# Fitting a nanobody to a DinB-like protein

A tyrosine stands out from one helix of our target, a DinB-like domain-containing protein from Chloroflexota. Around it lie acidic side chains, arginines and nonpolar patches, and this mixed surface is where a 122-residue nanobody is modelled to sit.

Target sequence: MKSEIIQSYLDLMDSQRETVLSMLDGLSDEQLWQRPAPKEWSIGEILDHNYLLMASFLPAVRNLYGWFGWYGRLRRSRTYATKIEDVYRDPKFPQWVGFLWTPRFNTRKPVPLEILKAELRGLHSDIRQFYEDKEEDILGSLHLYDPVFGWINLIVTLRIGIYHDQLHFDDVIKQFNEIKRMETP

Starting nanobody: QVQLQESGGGLVQPGGSLRLSCSASGSLSSINRAGWYRQALGKQRELVANIRDSGNAAYIDSVKGRFTISRDNAKNMVYLQMNSLKPEDTAVYFCNAEKFIFFAPPGKYNYWGQGTQVTVSS

In silico complex, binder last:
């Protein structure tokens, strides 16, 4: 049986990605990788950052479920969170987290836009393939530790990743609009 | 702790084919993304193709339809089948493997082979 909340999260993940990626058609490689300021990421770097964050979570989630799914079944009647507010818009969200996240991921050498698109789509397909056939209460009963958020279950983990994606997709949209403004005097 | 060894390079005529192989000394199933890069004389190393542990692949446009990347986790191998080779494909080809670990410093688990020469010349 498919979870409605999991399905809605997966659909949101894919739709927000496609909205942004469809806007970027026609950018040159130079525009894609040009930083708007020395301490700001280019569009390409932001897309790669979103990829790396989610790609680093997926093996942990898979391994936890594979090794401890039996434990989740023992606890499946317990209450669990399925939702979390947008932590990145919380005034109490620690601003130093951006500093910690930035040094965690290397900036890669420039690649064409089609590579970044294929990588994000492939990763999100893998995330969907993992989550879509799993039982909600088992996902809700298994937790991983995040240094920023503490112990979070596998459903909330997915939702936080989706918020993180949109936070940075908003930055991509801002940069894209600025590029187009400069092209249209 | 993954060591990569490329093989299968060589001299081939335009239109020909080569299959590059990359042998991994550690388990390839722990590798999140594997790929092939190339470096032509006097140029920077560029990505050619990469492939995830799931089998999802991405290619640069200049090789789409001609090159196929694949991985065999049971044999700890990554392959690049190169068809319809052109003189501009001449380069040293490097195998790359990346492991993404939550909490690990970025780039710490990024492994490279020594390269294998591919020369496309009549």
């Amino acid at each position: 049986m498919k979870s409605e909340i999991i399905q809605s999260y997966l659909d949101l993940m894919d739709s927000q990605r496609e909205t942004v990626l469809s806007m970027l058609d026609g950018l040159s490689d130079e525009q894609l990788w040009q930083r708007p300021a020395p301490k700001e990421w280019s569009i390409g770097e932001i897309l790669d950052h979103n990829y790396l964050l989610m790609a680093s979570f997926l093996p942990a989630v898979r391994n936890l479920y594979g090794w401890f799914g039996w434990y989740g079944r023992l606890r499946r009647s317990r209450t669990y969170a399925t939702k979390i507010e947008d932590v990145y818009r919380d005034p109490k969200f620690p601003q130093w987290v951006g500093f910690l996240w930035t040094p965690r991921f290397n900036t890669r050498k420039p690649v064409p836009l089609e590579i970044l698109k294929a990588e994000l789509r492939g990763l999100h397909s893998d995330i969907r393939q993992f989550y879509e056939d799993k039982e909600e209460d088992i996902l809700g009963s298994l937790h991983l530790y995040d240094p920023v958020f503490g112990w979070i279950n596998l459903i909330v983990t997915l939702r936080i990743g989706i918020y993180h994606d949109q936070l940075h997709f908003d930055d991509v949209i801002k940069q894209f609009n600025e590029i187009k403004r400069m092209e249209t005097p | 702790q993954v060591q990569l060894q490329e093989s299968g390079g060589g001299l081939v005529q335009p239109g020909g084919s080569l299959r590059l192989s990359c042998s991994a000394s550690g388990s390839l199933s722990s590798i999140n993304r594997a790929g092939w890069y190339r470096q032509a004389l006097g140029k920077q190393r560029e990505l050619v193709a990469n492939i995830r542990d799931s089998g999802n692949a991405a290619y640069i446009d200049s090789v789409k339809g001609r090159f196929t990347i694949s991985r065999d986790n049971a044999k700890n191998m990554v392959y690049l089948q190169m068809n319809s080779l052109k003189p501009e494909d001449t380069a040293v080809y490097f195998c790359n493997a990346e492991k993404f670990i939550f909490f690990a410093p970025p780039g710490k688990y990024n492994y490279w082979g020594q390269g294998t020469q591919v020369t496309v010349s009549s």

Every structure and outcome here comes from computation, with nothing measured at the bench. Each candidate changes the template, meaning the best design so far. Residues are numbered sequentially along each chain, not by an antibody scheme.

## 1. Arg33 and Pro105

Problem: What happens if the nanobody's Arg33 goes to Lys and Pro105 to Tyr? Arg33, in CDR1, forms a salt bridge with target Glu119 and rests on target Tyr51. Pro105, in CDR3, has no lasting contact.

Solution: Predicted binding is sharply reduced, and no reliable pose emerges. Lysine keeps the charge but may miss arginine's flat, multi-donor tip, though either change could be responsible.

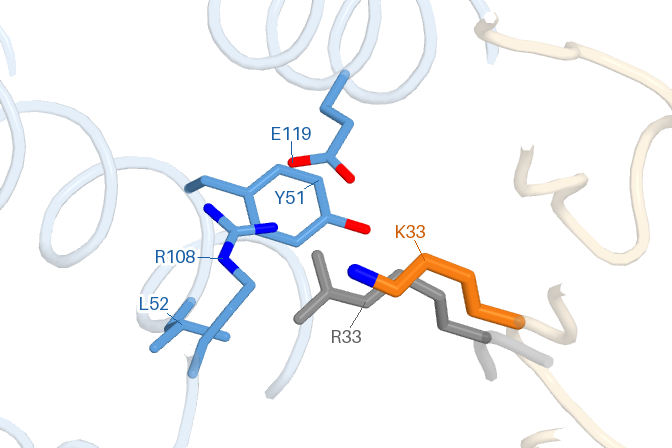
Arg33 to Lys near target Tyr51 and Glu119, with the old side chain gray, the new one orange and target residues blue. Each close-up shows one of several predicted models, with close polar atoms joined by dashes; some don't hold up in repeat predictions, and the text doesn't count them.

## 2. Ser54 and Pro106

Problem: How does Ser54 to Leu with Pro106 to Thr fare? Ser54, in CDR2, hydrogen bonds to target Asp126, while CDR3's Pro106 grazes target Phe105 and Asn106.

Solution: Computed binding goes down steeply, leaving the placement uncertain. Leucine's side chain cannot hydrogen bond to the aspartate, and losing proline may also loosen CDR3.

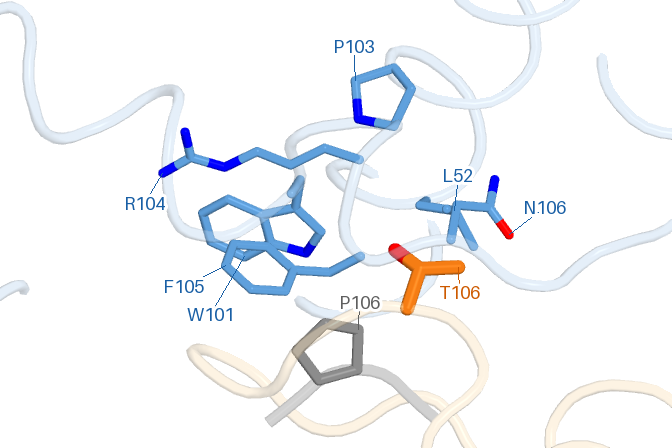
Pro106 to Thr near target Phe105 and Asn106.

## 3. Phe102 and Ala104

Problem: What about Phe102 to Asn and Ala104 to Glu, both in CDR3? Phe102 lies against target Phe57, and Ala104 has no regular partner.

Solution: The pair is computed to be strongly unfavorable, with no dependable pose. Polar groups may be poorly suited to this partly nonpolar patch.

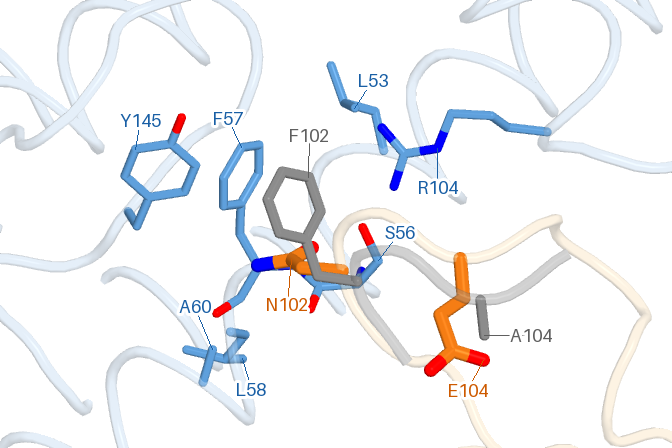
Phe102 to Asn and Ala104 to Glu, overlaid on the template's pose near target Phe57 and Arg104.

## 4. Asn56

Problem: What does Asn56 to Gln do? This CDR2 residue sits on target Gly122 and hydrogen bonds to both its backbone and target Asp126.

Solution: Predicted binding is essentially unchanged, so the template stays. Gln56 still covers Gly122 but loses the hydrogen bonds, suggesting they are dispensable here.

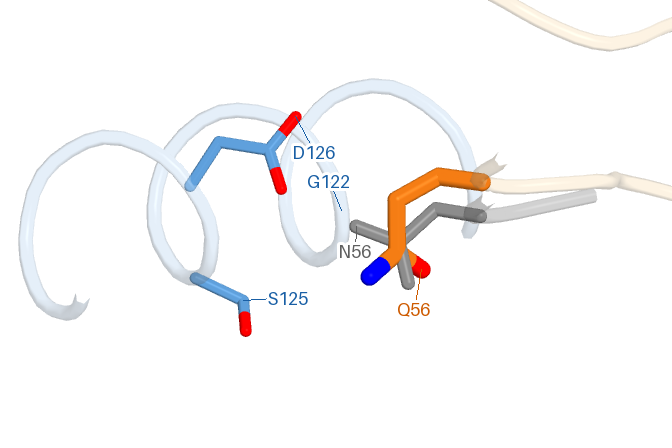
Asn56 to Gln beside target Gly122 and Asp126.

## 5. Pro106

Problem: Pro106 only brushes target Phe105 and Asn106. What follows from Pro106 to Phe?

Solution: Predicted binding is improved, and this becomes the template. Phe106 nestles against target Leu100 and Phe105, and the nanobody's Pro105 now reaches Leu100 too. The larger ring probably buries nonpolar surface that proline leaves open.

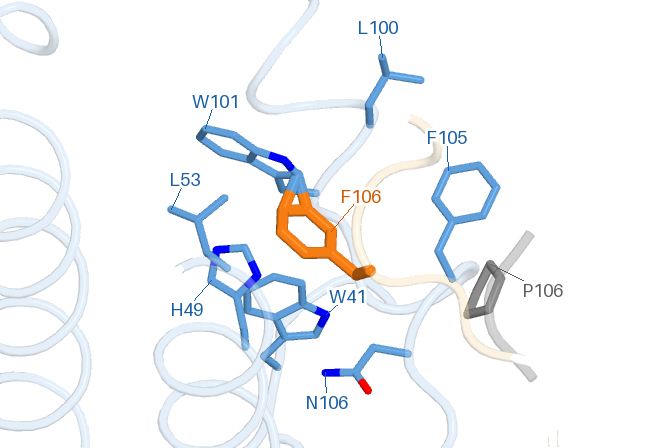
Pro106 to Phe near target Leu100 and Phe105, with the old nanobody overlaid on the new pose.

## 6. Asn56 and Tyr59

Problem: What is the effect of Asn56 to Met with Tyr59 to Lys? Asn56 hydrogen bonds to target Gly122 and Asp126, and CDR2's Tyr59 skims target Glu114 and Ile115.

Solution: This candidate is expected to be a weaker binder. Met56 keeps only the packing on Gly122, and Lys59 just grazes Ile115. Glutamine lost the same hydrogen bonds without penalty, so their loss alone does not explain the drop.

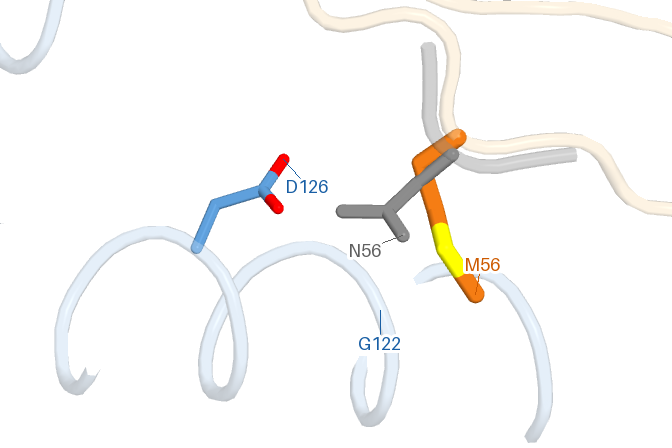
Asn56 to Met beside target Gly122 and Asp126.

## 7. Tyr59 and Pro105

Problem: How do Tyr59 to Ser and Pro105 to Tyr compare with the template? Tyr59 lightly touches target Glu114 and Ile115, and Pro105 now leans on target Leu100 and Trp101.

Solution: Computed binding holds about level, and neither change is kept. Ser59 skims Ile115, while Tyr105 fits among target Leu53, Leu100, Pro147 and Val148 and hydrogen bonds to Asp146. The nanobody's Arg52 and Phe100 let go of target Tyr51, perhaps offsetting that gain. Since Tyr105 is tolerated here, Lys33 becomes the likelier problem in candidate 1.

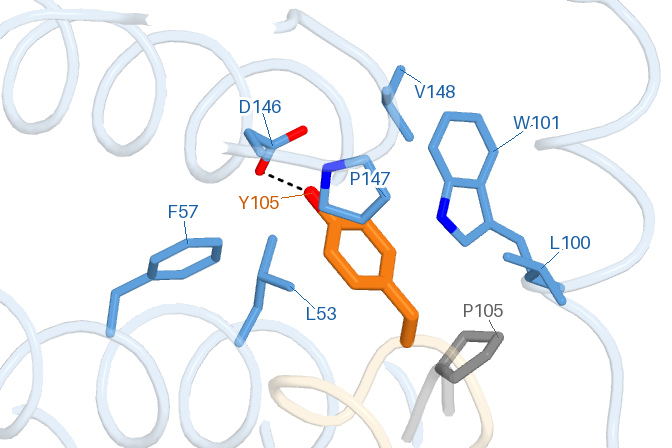
Pro105 to Tyr among target Leu53, Leu100, Asp146 and Pro147.

## 8. Arg33 and Phe106

Problem: What comes of Arg33 to Ile with Phe106 to Leu? Arg33 engages target Glu119 and Tyr51, and Phe106 contacts target Leu100 and Phe105.

Solution: The changes are predicted to diminish binding greatly, and no pose is trustworthy. Isoleucine cannot form the salt bridge, a plausible cause, although the smaller Leu106 may contribute.

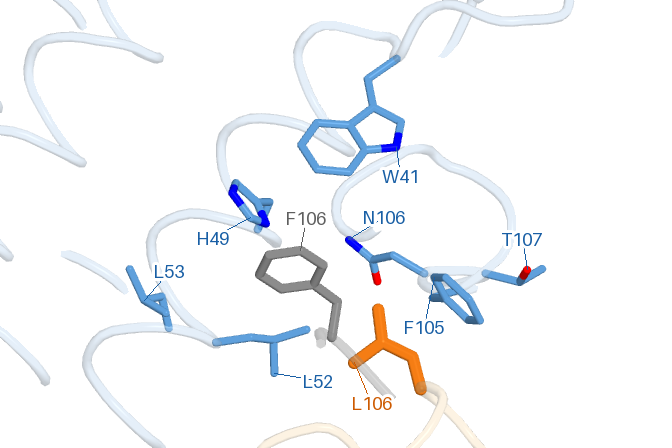
Phe106 to Leu, overlaid on the template's pose near target His49 and Phe105.

## 9. Asn56 and Lys108

Problem: What if Asn56 goes to Gln and Lys108 to Arg? Asn56 bonds to target Gly122 and Asp126, while CDR3's Lys108 makes no consistent contact.

Solution: Computed binding goes up, and both changes enter the template. Gln56 covers Gly122 and this time hydrogen bonds to Asp126. The nanobody's Arg108 forms a salt bridge with target Asp48 and lies against the target's own Arg108, despite their like charges. Some CDR3 packing on target Phe57, Leu100 and Pro147 is lost. Gln56 was neutral on an earlier template, so the arginine is the likelier source of the gain.

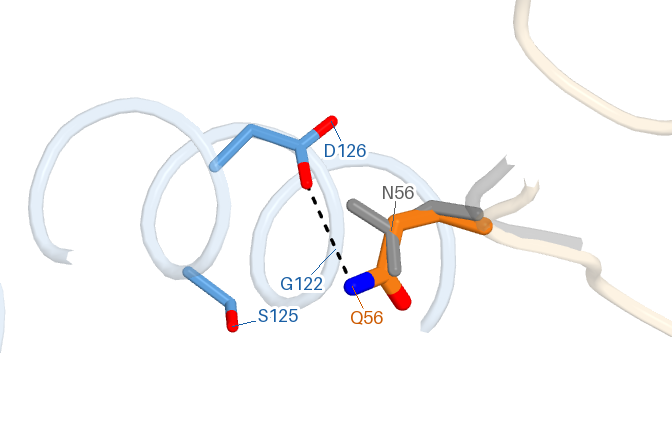
Asn56 to Gln near target Gly122, Ser125 and Asp126.

## 10. Arg33 and Gln56

Problem: How does Arg33 to Ile with Gln56 to Ser turn out? Arg33 meets target Glu119 and Tyr51, and Gln56 meets target Gly122 and Asp126.

Solution: A much weaker binder is expected, with no settled pose. Isoleucine at 33 has now accompanied a collapse with different partner changes, which casts suspicion on it.

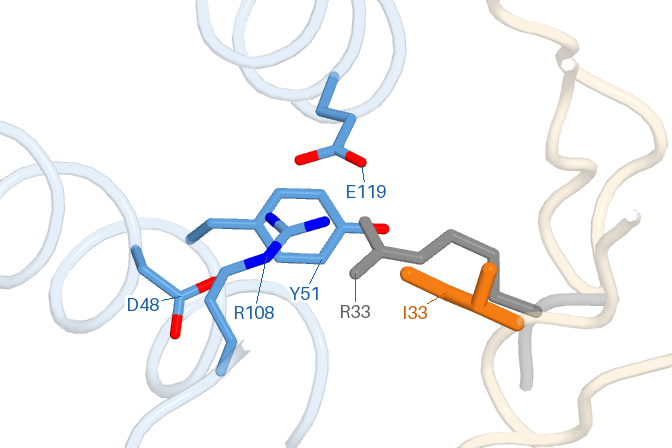
Arg33 to Ile near target Tyr51 and Glu119.

## 11. Arg33 and Arg108

Problem: What do Arg33 to Trp and Arg108 to Met do? These nanobody arginines pair with target Glu119 and Asp48, respectively.

Solution: Predicted binding falls a long way, and the nanobody cannot be placed reliably. Both replacements are uncharged, presumably leaving the acids without partners.

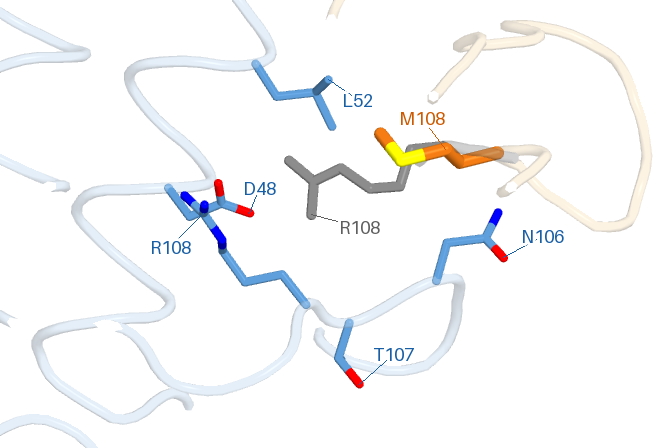
Arg108 to Met, overlaid on the template's pose near target Asp48 and Arg108.

## 12. Arg33 and Arg52

Problem: What about Arg33 to Glu with Arg52 to Tyr? Arg33 pairs with target Glu119. Arg52, in CDR2, forms a salt bridge with target Asp126 and a hydrogen bond with target Tyr51.

Solution: This combination is computed to be highly unfavorable and yields no credible pose. Glu33 would face a like charge at Glu119, and the share due to Tyr52 is unknown.

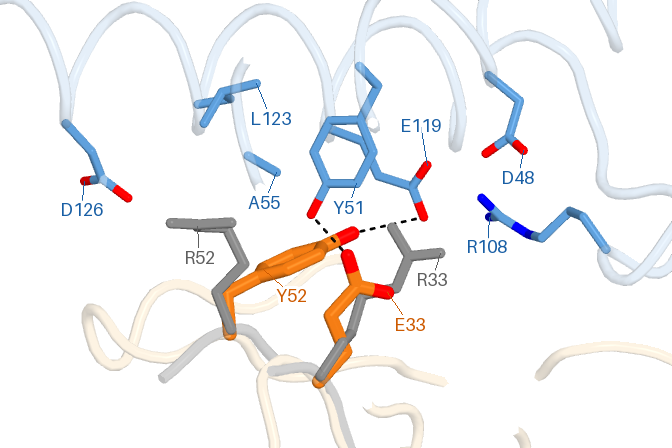
Arg33 to Glu and Arg52 to Tyr near target Tyr51, Glu119 and Asp126.

## 13. Phe102 and Arg108

Problem: How does Phe102 to Leu with Arg108 to Tyr fare? Phe102 now rests on target Ser56, and the nanobody's Arg108 pairs with target Asp48.

Solution: Predicted binding is reduced. The pose shifts, with Leu102 against target Leu53, Ser56 and Phe57, and Tyr108 along target Asn106 to Arg108. Although the nanobody's Arg33 picks up Asp48, the new packing may not repay the loss of position 108's salt bridge and Gln56's hydrogen bond.

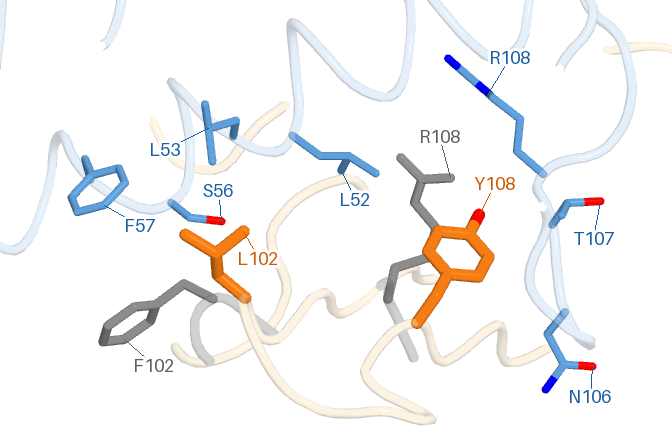
Phe102 to Leu and Arg108 to Tyr near target Ser56, Phe57, Asn106 and Arg108.

## 14. Arg52 and Pro105

Problem: What follows from Arg52 to Ser and Pro105 to Gly? Arg52 bonds to target Tyr51 and Asp126, and Pro105 now touches target Phe105.

Solution: The pair is predicted to boost binding and becomes the template. Ser52 only brushes Tyr51 and Asp126, Gly105 has no stable contact, and the nanobody's Arg33 leaves Tyr51. These contacts do not explain the gain. Less crowding or a more flexible CDR3 might.

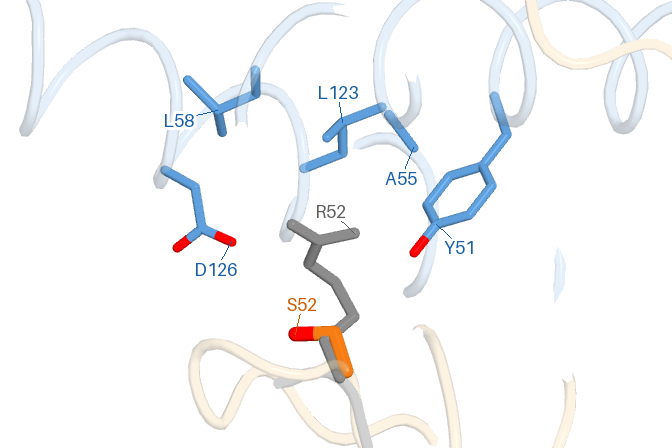
Arg52 to Ser near target Tyr51 and Asp126.

## 15. Phe100 and Arg108

Problem: What happens with Phe100 to Leu and Arg108 to Leu in CDR3? Phe100 covers target Tyr51, Leu52 and Ala55. The nanobody's Arg108 pairs with target Asp48 and touches target Leu52, Asn106 and Arg108.

Solution: Computed binding goes down. Leu100 reaches target Leu52 and Ser56 but misses Tyr51 and Ala55. Leu108 keeps the packing and a backbone hydrogen bond to Asn106, but not the salt bridge. Either loss could matter, even though the nanobody's Arg33 gains contact with Asp48 and Tyr51.

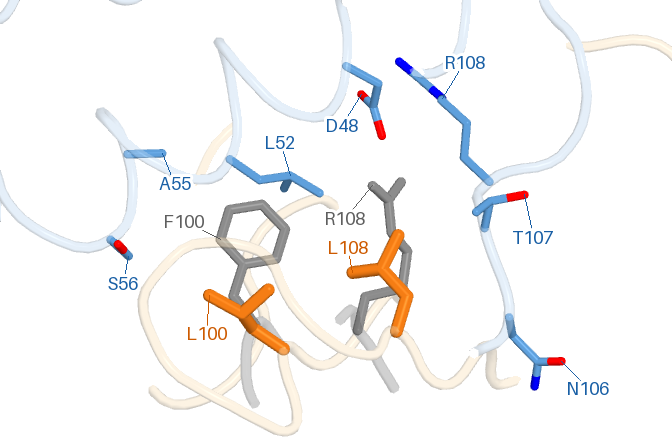
Phe100 to Leu and Arg108 to Leu near target Asp48, Leu52 and Ala55.

## What the target wants

The best design is candidate 14, carrying Arg52 to Ser, Asn56 to Gln, Pro105 to Gly, Pro106 to Phe and Lys108 to Arg. Its interface is modelled with confidence, and its predicted binding is far stronger than the starting nanobody's.

Final nanobody: QVQLQESGGGLVQPGGSLRLSCSASGSLSSINRAGWYRQALGKQRELVANISDSGQAAYIDSVKGRFTISRDNAKNMVYLQMNSLKPEDTAVYFCNAEKFIFFAGFGRYNYWGQGTQVTVSS

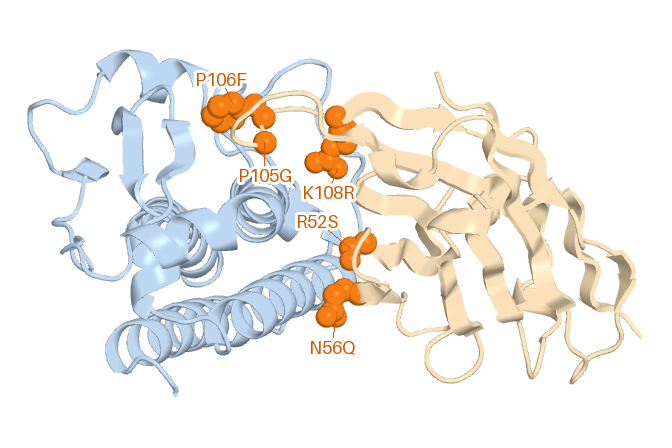
The final complex, with the target pale blue, the nanobody pale orange and the changed side chains as orange spheres.

The predictions favor arginine at nanobody positions 33 and 108, facing target Glu119 and Asp48. Neutral hydrogen bonders complete the polar side, with Asn50 at target Glu119, and Ser54 and Gln56 at target Asp126. Position 52 needs no salt bridge, as serine does well there alongside Gly105.

On the nonpolar side, they favor an aromatic ring at 100 over target Tyr51, Leu52 and Ala55. Framework Leu47 and Ile60, never varied, cover target Ile115. Phenylalanine at 106 helps when introduced, though it is not among the final design's main contacts.

The predictions argue most against replacing Arg33, since every candidate that does so loses its pose, even with lysine. They also discourage uncharged residues at 108, leucine at 54 and polar changes at 102 and 104. Each of these warnings rests on paired changes, so the blame on any single residue remains an inference.